The target is a nucleotidyltransferase family protein from an unclassified Lentisphaerota bacterium, possibly a single domain of it.

Target sequence: MPQLNRLTKLSNAIRQMARRHNVAKVYVFGSCARGEENAESDIDILVEPNDQASLFDFMNLQDDLENLLQSKVDLVSKRGLHPYIKDDILKEAIEL

Starting nanobody, numbered sequentially along the chain: QVQLVESGGGLVQAGGSLRLSCAASGFTYDNAIDWWYRQAPGKEREWVAAIEVGDGDTWYADSVKGRFTISRDNAKNTVYLQMNSLKPEDTAVYYCNVVIELPDGPEEDYWGQGTQVTVSA

Folding the sequences together gives this model.
């Protein structure tokens, strides 16, 4: 669980970056949330944007998170999830 | 009166150095993250460096890593940005920022007024 521990330690920084990019809530899901990752695993991040968020906000947040975390980040918006997959992701998601 | 005040900006030749300061007045904080942001003309404000006040951990944007160093003097409640090997692309207004979470209140978001850094070729 080294990546989940690192994400938890950095949660304050991650939330502040997200707020700057019109993202209200941030979650980790996927292998990091399940404790199945290695140091080279992509980090799956789920975001809940506010009404002002744009595609540029998501691109910029992804860049900021990759620089902060020094890892590839797959950023997924809660608004864009298929309803069936959404339930599965939300069951494992851990809010930061 | 609570405010953040940047200083140390100026005109410098490419390859030169500057040291920016950001002093907090009217308050102290010991459990927050100090940020440096910058904004070039016609561009969005971007993160440059950060330092966690408590444990001193630091983070840098890729564009400045190895050239810039953030540090903090807790006794003076002041954060610094040492900028070495400056490039014309570093030309921007530099802002300091801190977000303080209140125990039972909203986050307080403080920004300085900015200090201009101009790097000539």
């Amino acid at each position: 669980m080294p990546q989940l521990n690192r994400l938890t330690k950095l949660s304050n920084a991650i939330r502040q970056m997200a707020r700057r990019h019109n993202v209200a809530k941030v979650y980790v899901f996927g292998s990091c949330a399940r404790g199945e990752e290695n140091a080279e695993s992509d980090i799956d991040i789920l975001v809940e944007p506010n009404d002002q968020a744009s595609l540029f906000d998501f691109m910029n947040l992804q860049d900021d998170l990759e620089n902060l975390l020094q890892s590839k980040v797959d950023l997924v918006s809660k608004r864009g999830l298929h309803p069936y997959i959404k339930d599965d992701i939300l069951k494992e998601a851990i809010e930061l | 009166q609570v405010q953040l005040v940047e200083s140390g900006g100026g005109l410098v030749q490419a390859g030169g150095s500057l040291r920016l300061s950001c002093a907090a007045s009217g308050f102290t904080y010991d459990n927050a993250i100090d940020w440096w942001y910058r904004q070039a003309p016609g561009k969005e404000r971007e993160w440059v460096a950060a330092i966690e006040v408590g444990d001193g951990d630091t983070w840098y944007a890729d564009s400045v890593k190895g050239r810039f160093t953030i540090s903090r003097d807790n006794a003076k409640n002041t954060v610094y940005l040492q900028m070495n090997s400056l490039k014309p692309e570093d030309t921007a207004v530099y802002y300091c920022n801190v977000v303080i979470e209140l125990p039972d209140g909203p986050e307080e978001d403080y920004w300085g007024q900015g200090t201009q850094v101009t790097v000539s070729a």

All structures and binding outcomes described here were computed rather than measured.

## Mutant 1: Asp55→Tyr and Val99→Glu

The modeled complex suggested that Asp55→Tyr with Val99→Glu loosened binding relative to the starting design. In the binder, Asp55 of CDR2 had only grazed target Lys9, while Val99 of CDR3 had rested against target Gln16. The mutant could not be placed reliably on the target. Removing an acid near a lysine or putting a charge at a packing position could each have been costly, and the pair did not separate them.

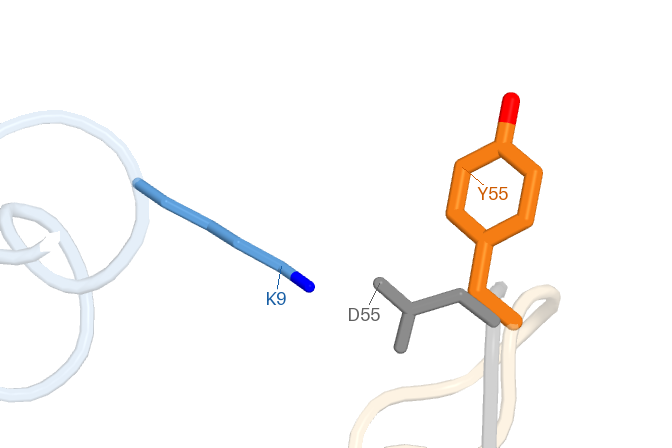
Asp55→Tyr near target Lys9, overlaid on the earlier pose, with the old side chain gray, the new one orange and target residues blue. These views use one predicted model apiece and draw its polar contacts as dashes; the description keeps to bonds found in a majority of the models.

## Mutant 2: Trp35→Leu

The Trp35→Leu mutant was predicted to bind the target worse. Trp35, in CDR1, had lain against Ala13, Gln16 and Met17 of a target helix and hydrogen-bonded to Gln16. Leucine is smaller and has no side-chain donor, and no dependable pose emerged. In this sequence background, the binder apparently relied on the indole ring.

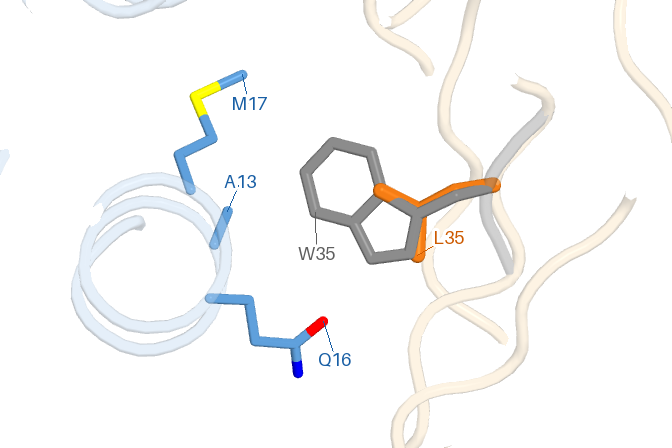
Trp35→Leu overlaid on the earlier pose, with target Ala13, Gln16 and Met17.

## Mutant 3: Asp55→Asn and Asn97→Asp

For Asp55→Asn with Asn97→Asp, the computed effect on binding was unfavorable. Asn97, in CDR3, had hydrogen-bonded to target Arg20. An aspartate might in principle pair with that arginine, but the binding geometry became uncertain. Since Asp55 lost its charge near target Lys9 at the same time, neither edit could be blamed alone.

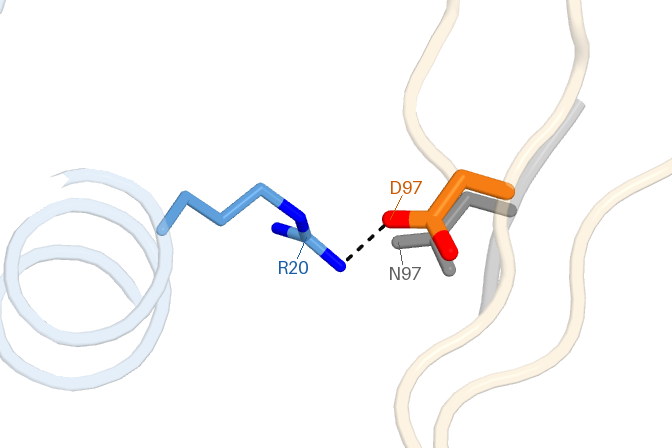
Asn97→Asp beside target Arg20.

## Mutant 4: Trp35→Tyr

Judged against the running best, still the starting design, Trp35→Tyr diminished predicted binding. Tyrosine kept an aromatic ring and a hydrogen-bond donor, yet no convincing complex formed. Its shape and donor position differ from tryptophan's, so it may have been unable to reproduce the fit against target Ala13, Gln16 and Met17.

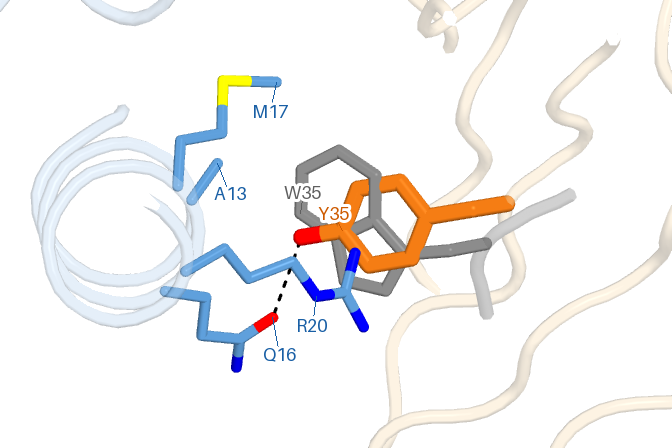
Trp35→Tyr with target Ala13, Gln16, Met17 and Arg20.

## Mutant 5: Asp55→Gly and Asp109→Ser

In the model, the mutant carrying Asp55→Gly and Asp109→Ser seemed to bind less strongly than the running best. Asp109, in CDR3, had formed a salt bridge with target Arg20, which neutral serine cannot do. Glycine also removed the acid near target Lys9. No pose could be trusted, plausibly because less negative charge faced a basic helix, though each edit's share was unknown.

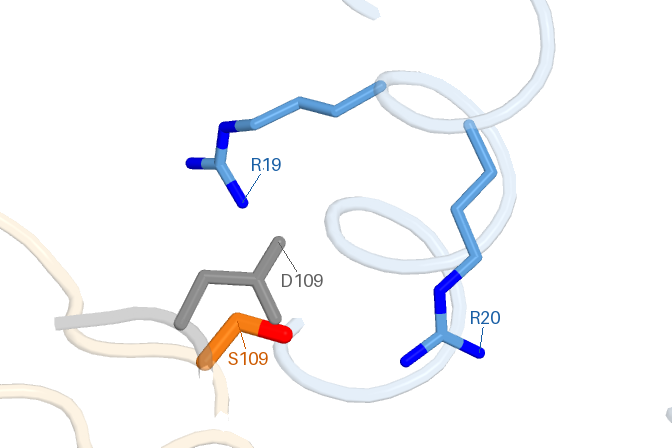
Asp109→Ser near target Arg19 and Arg20.

## Mutant 6: Glu107→Asp

The modeled complex suggested that Glu107→Asp left binding essentially unchanged. This CDR3 residue formed a salt bridge with target Arg19 both before and after the edit. Arginine is long and flexible, and probably accommodated the shorter acid. Glu107 was retained.

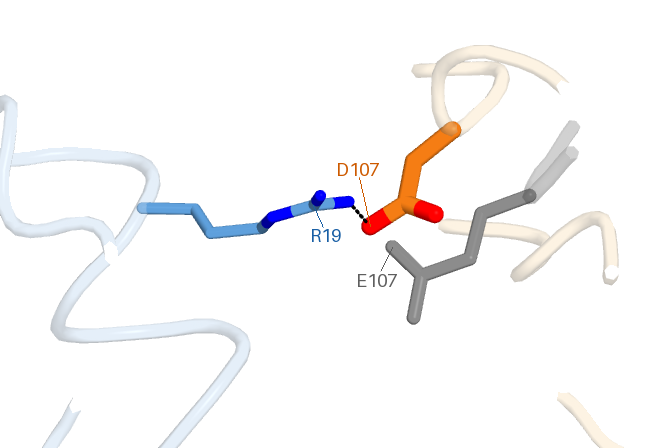
Glu107→Asp beside target Arg19.

## Mutant 7: Val53→Thr

The Val53→Thr mutant was expected to bind about as well as the running best. Neither residue at this CDR2 position made lasting contact with the target, and the two are similar in shape. Elsewhere, binder Trp47 gained contact with target Leu68 while binder Asp62 lost its packing against target Asn67. The edit was not kept.

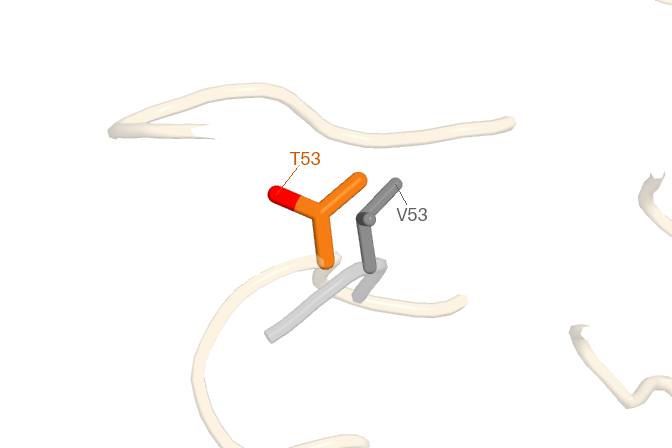
Val53→Thr, with no target residue near enough to be drawn.

## Mutant 8: Ile33→Arg

The predicted effect of Ile33→Arg on binding was unfavorable. Ile33, in CDR1, had sat against target Asn12 and Ala13, and with arginine the binder found no reliable placement. A long, positively charged side chain probably suited neither this small packing surface nor a target helix already rich in lysine and arginine.

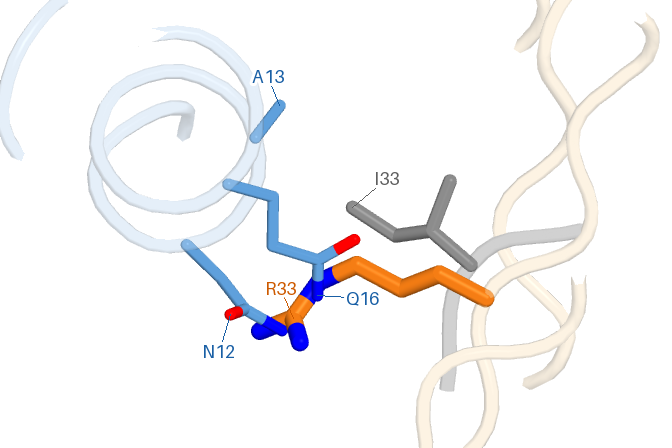
Ile33→Arg overlaid on the earlier pose, with target Asn12, Ala13 and Gln16.

## Mutant 9: Asp109→Glu

Judged against the running best, Asp109→Glu made no real difference to predicted binding. The longer acid preserved the salt bridge to target Arg20. Binder Tyr37 also came to rest against that arginine, and binder Trp47 against target Leu68, without a clear benefit. With the charge intact, the extra length appeared tolerable, but Asp109 stayed.

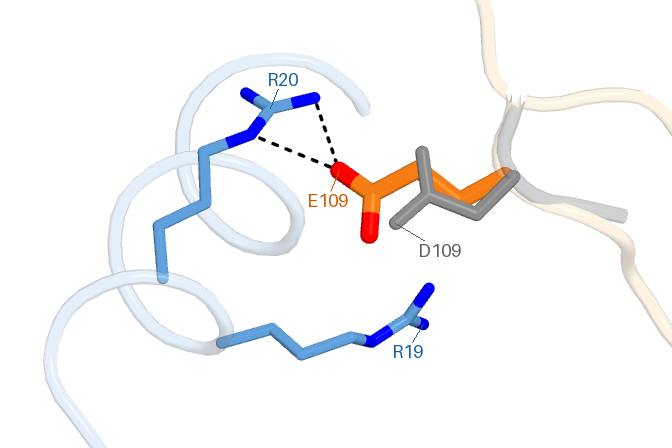
Asp109→Glu near target Arg19 and Arg20.

## Mutant 10: Asn97→Ser

The Asn97→Ser mutant seemed, in the model, to bind more strongly than the running best. Serine kept the hydrogen bond to target Arg20 with a smaller side chain. Around it, binder Trp35 and Tyr37 gained packing against Arg20, and binder Trp47 reached target Leu68. Serine may have left room for the arginine to settle against the aromatic rings. Contacts alone did not explain the gain, since some had also appeared in mutant 9. This design became the running best.

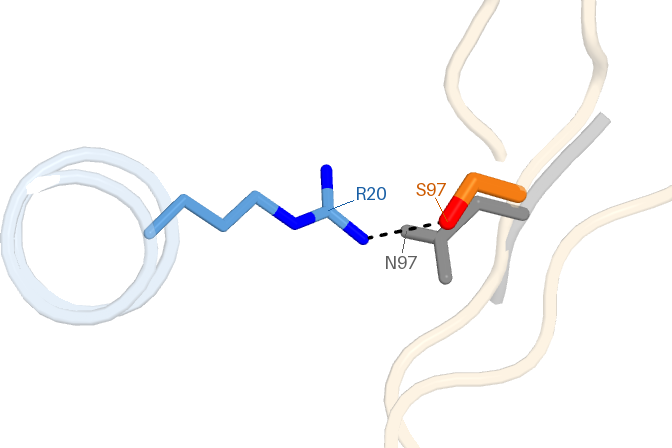
Asn97→Ser beside target Arg20.

## Mutant 11: Trp35→Leu with Ser97 in place

The modeled complex suggested that Trp35→Leu, now made alongside Ser97, tightened binding greatly. Tryptophan had covered target Ala13, Gln16, Met17 and Arg20 and hydrogen-bonded to Gln16, whereas leucine only brushed Ala13 and Gln16.

The surrounding interface rearranged. Binder Tyr37 moved its hydrogen bond from target Arg20 to Gln16 and packed against that glutamine, and binder Arg45 gained a backbone hydrogen bond to Arg20. Binder Ile33 lost contact with target Ala13, as did binder Trp59 with target Leu68. Removing the bulky ring probably let the helix seat differently.

The same edit had lowered predicted binding in mutant 2, and the only difference was Asn97 versus Ser97. An edit's value can therefore depend on another position. Leu35 and Ser97 were both carried forward.

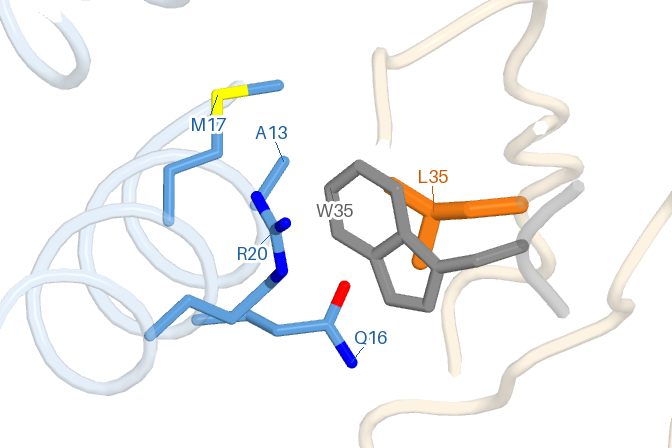
Trp35→Leu with target Ala13, Gln16, Met17 and Arg20.

## Mutant 12: Glu52→Asn

The Glu52→Asn mutant was predicted to bind about the same as the running best. Glu52, in CDR2, had packed against target Lys9 without a salt bridge, and the shorter asparagine made only slight contact. Binder Asp55 and Asp57 both paired with that lysine in the running best, which may explain why this acid was dispensable. The edit was not adopted here.

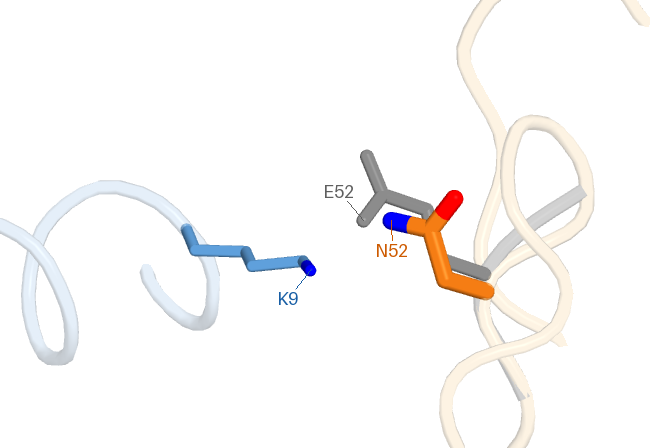
Glu52→Asn near target Lys9.

## Mutant 13: Asp109→Tyr

For Asp109→Tyr, the computed effect was strongly unfavorable. In the rearranged interface, Asp109 had packed against and hydrogen-bonded to target Gln16, and its salt bridge now went to target Arg19. Tyrosine removed the charge and added a large ring, and no credible pose remained. Either lost pairing or crowding could have been responsible.

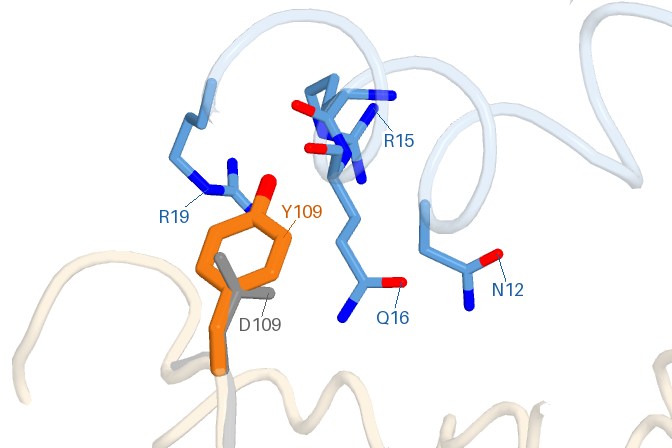
Asp109→Tyr overlaid on the earlier pose, with target Asn12, Arg15, Gln16 and Arg19.

## Mutant 14: Asp57→Tyr

Judged against the running best, Asp57→Tyr sharply diminished predicted binding. Asp57, in CDR2, had both packed against target Lys9 and formed a salt bridge with it. An aromatic ring can lie along a lysine side chain but cannot balance its charge, and the mutant had no well-defined pose. Unlike Glu52, this acid appeared important.

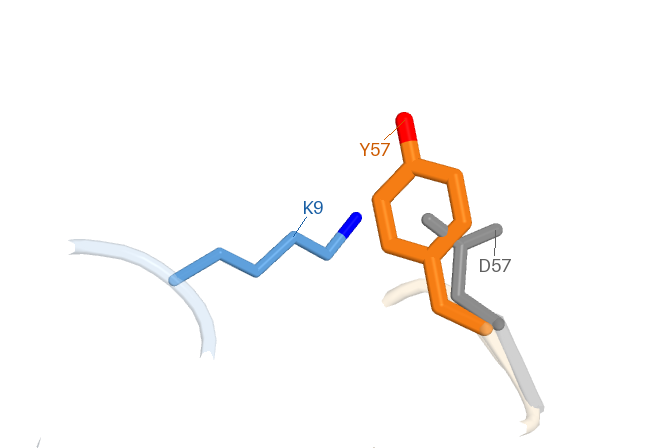
Asp57→Tyr overlaid on the earlier pose, with target Lys9.

## Mutant 15: Asp109→Thr

In the model, the Asp109→Thr mutant seemed to bind far less strongly than the running best. Threonine is close to aspartate in size and can hydrogen-bond, yet the arrangement at target Gln16 and Arg19 was not reliably recovered. Together with the tyrosine result and the earlier tolerance of glutamate, this pointed to negative charge as the main requirement.

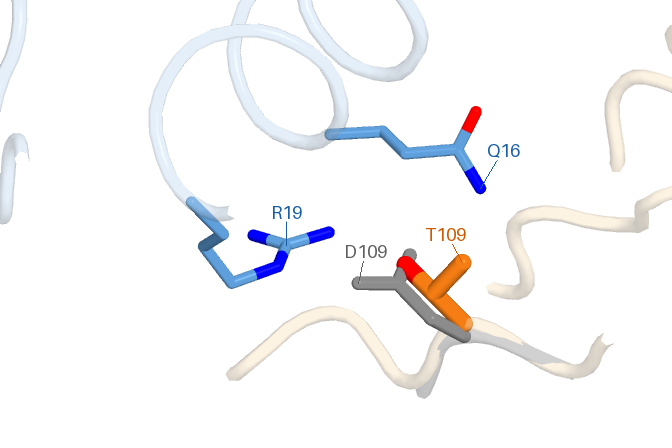
Asp109→Thr overlaid on the earlier pose, with target Gln16 and Arg19.

## Mutant 16: Glu107→Tyr and Asp109→Lys

The modeled complex suggested that Glu107→Tyr with Asp109→Lys loosened binding severely. Glu107 had lain against target Arg15 and Arg19 and formed salt bridges with both, while Asp109 had engaged target Gln16 and Arg19. The edits removed both acids and placed a positive charge near the arginines. No reliable complex resulted, as lost attraction and added repulsion would suggest, but the individual effects were not resolved.

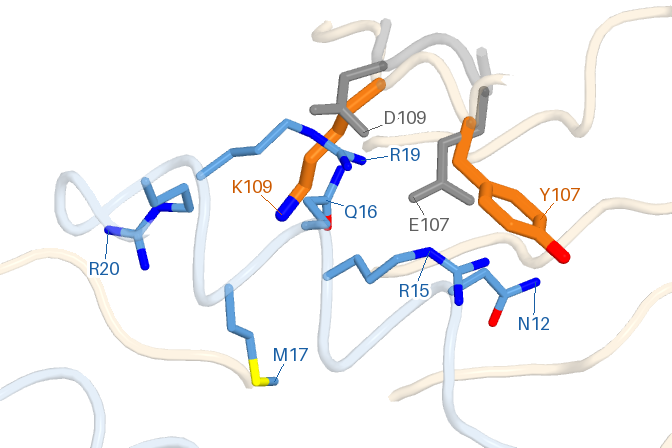
Glu107→Tyr and Asp109→Lys overlaid on the earlier pose, with target Asn12, Arg15, Gln16, Met17, Arg19 and Arg20.

## Mutant 17: Asp55→Glu

The Asp55→Glu mutant was expected to bind about as well as the running best. Both acids formed a salt bridge with target Lys9, whose flexible side chain presumably adjusted to the difference in length. Asp55 was retained.

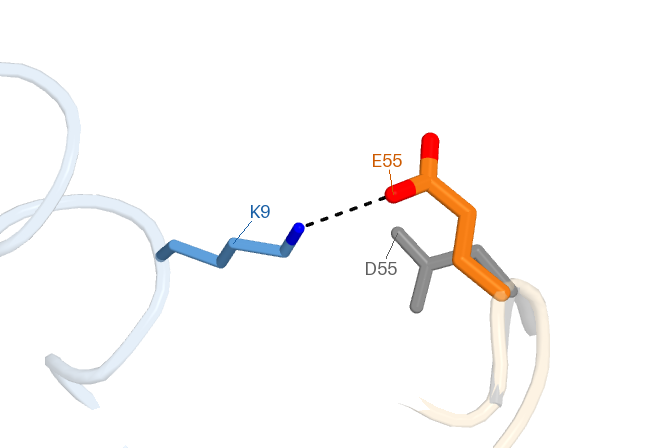
Asp55→Glu beside target Lys9.

## Mutant 18: Glu107→Tyr

The predicted effect of Glu107→Tyr alone was strongly unfavorable. Even with Asp109 intact, giving up the salt bridges to target Arg15 and Arg19 left the binder without a dependable pose. This edit was thus damaging without the lysine of mutant 16. Since aspartate had been tolerated here earlier, the likely need was for a carboxylate.

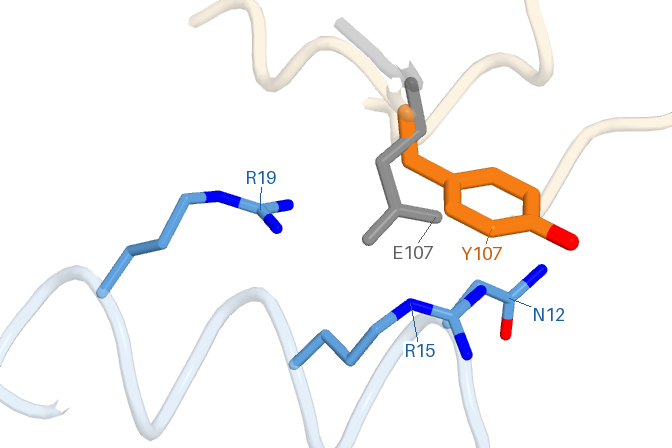
Glu107→Tyr overlaid on the earlier pose, with target Asn12, Arg15 and Arg19.

## Mutant 19: Ile33→Met and Glu52→Asn

Judged against the running best, Ile33→Met with Glu52→Asn improved predicted binding. Methionine packed against target Asn12, as isoleucine had, and Asn52 again only skimmed target Lys9. Binder Ala61 gained contact with target Asn67, while binder Val99 lost contact with target Gln16.

Glu52→Asn alone had been neutral in this background, which pointed to Met33, either by itself or in cooperation with Asn52. Its flexible, unbranched side chain may have fitted the helix more easily, though the contacts gave no clear explanation. Both edits were kept.

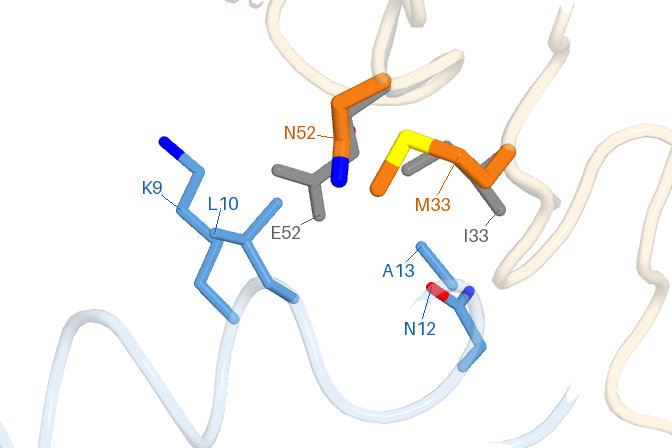
Ile33→Met and Glu52→Asn with target Lys9, Leu10, Asn12 and Ala13.

## The final design

Mutant 19 was the best design overall, combining Ile33→Met, Trp35→Leu, Glu52→Asn and Asn97→Ser. It was predicted to bind far better than the starting nanobody, with a confidently modeled interface.

Final sequence: QVQLVESGGGLVQAGGSLRLSCAASGFTYDNAMDLWYRQAPGKEREWVAAINVGDGDTWYADSVKGRFTISRDNAKNTVYLQMNSLKPEDTAVYYCSVVIELPDGPEEDYWGQGTQVTVSA

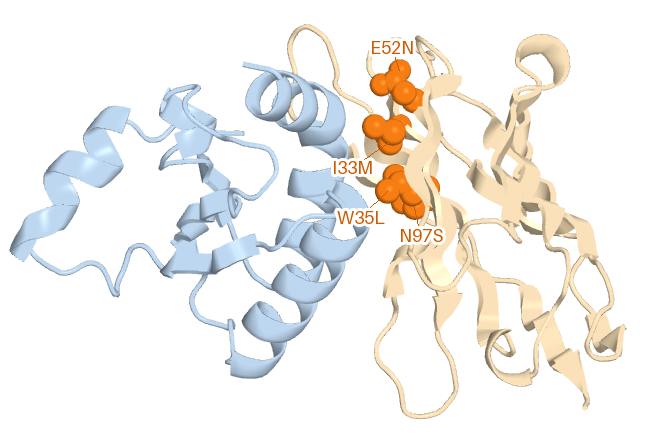
The whole final complex, with the target pale blue, the binder pale orange and the side chains that differ from the start as orange spheres.

## What this target wants from a binder

The predictions favored acids facing the basic helix that runs from target Lys9 to Arg20. Binder Asp55 and Asp57 paired with target Lys9, binder Glu101 and Glu107 with target Arg15, and binder Glu107 and Asp109 with target Arg19. Exchanges between aspartate and glutamate were tolerated at positions 55, 107 and 109.

At the center, the predictions favored modest side chains, with Leu35 paying off only alongside Ser97. In the final model, binder Tyr37, Ser97 and Asp109 hydrogen-bonded to target Gln16, and the uncharged Met33 and Val99 packed against target Asn12.

Aromatic and framework residues completed the interface, although these were never edited. Binder Trp47 covered target Met17, Asn67 and Leu68, Trp59 lay against target Lys9 and Leu10, and Trp111 against target Gln16 and Arg20. Binder Arg45 made a backbone hydrogen bond to target Arg20 despite their like charges, while binder Asp62 and Lys65 hydrogen-bonded to target Gln70.

The predictions argued against replacing the acid at binder position 57, 107 or 109 with a neutral residue, against arginine at position 33, and against replacing Trp35 while Asn97 remained. They favored keeping the charge pairs intact while leaving the target helix room to settle between them.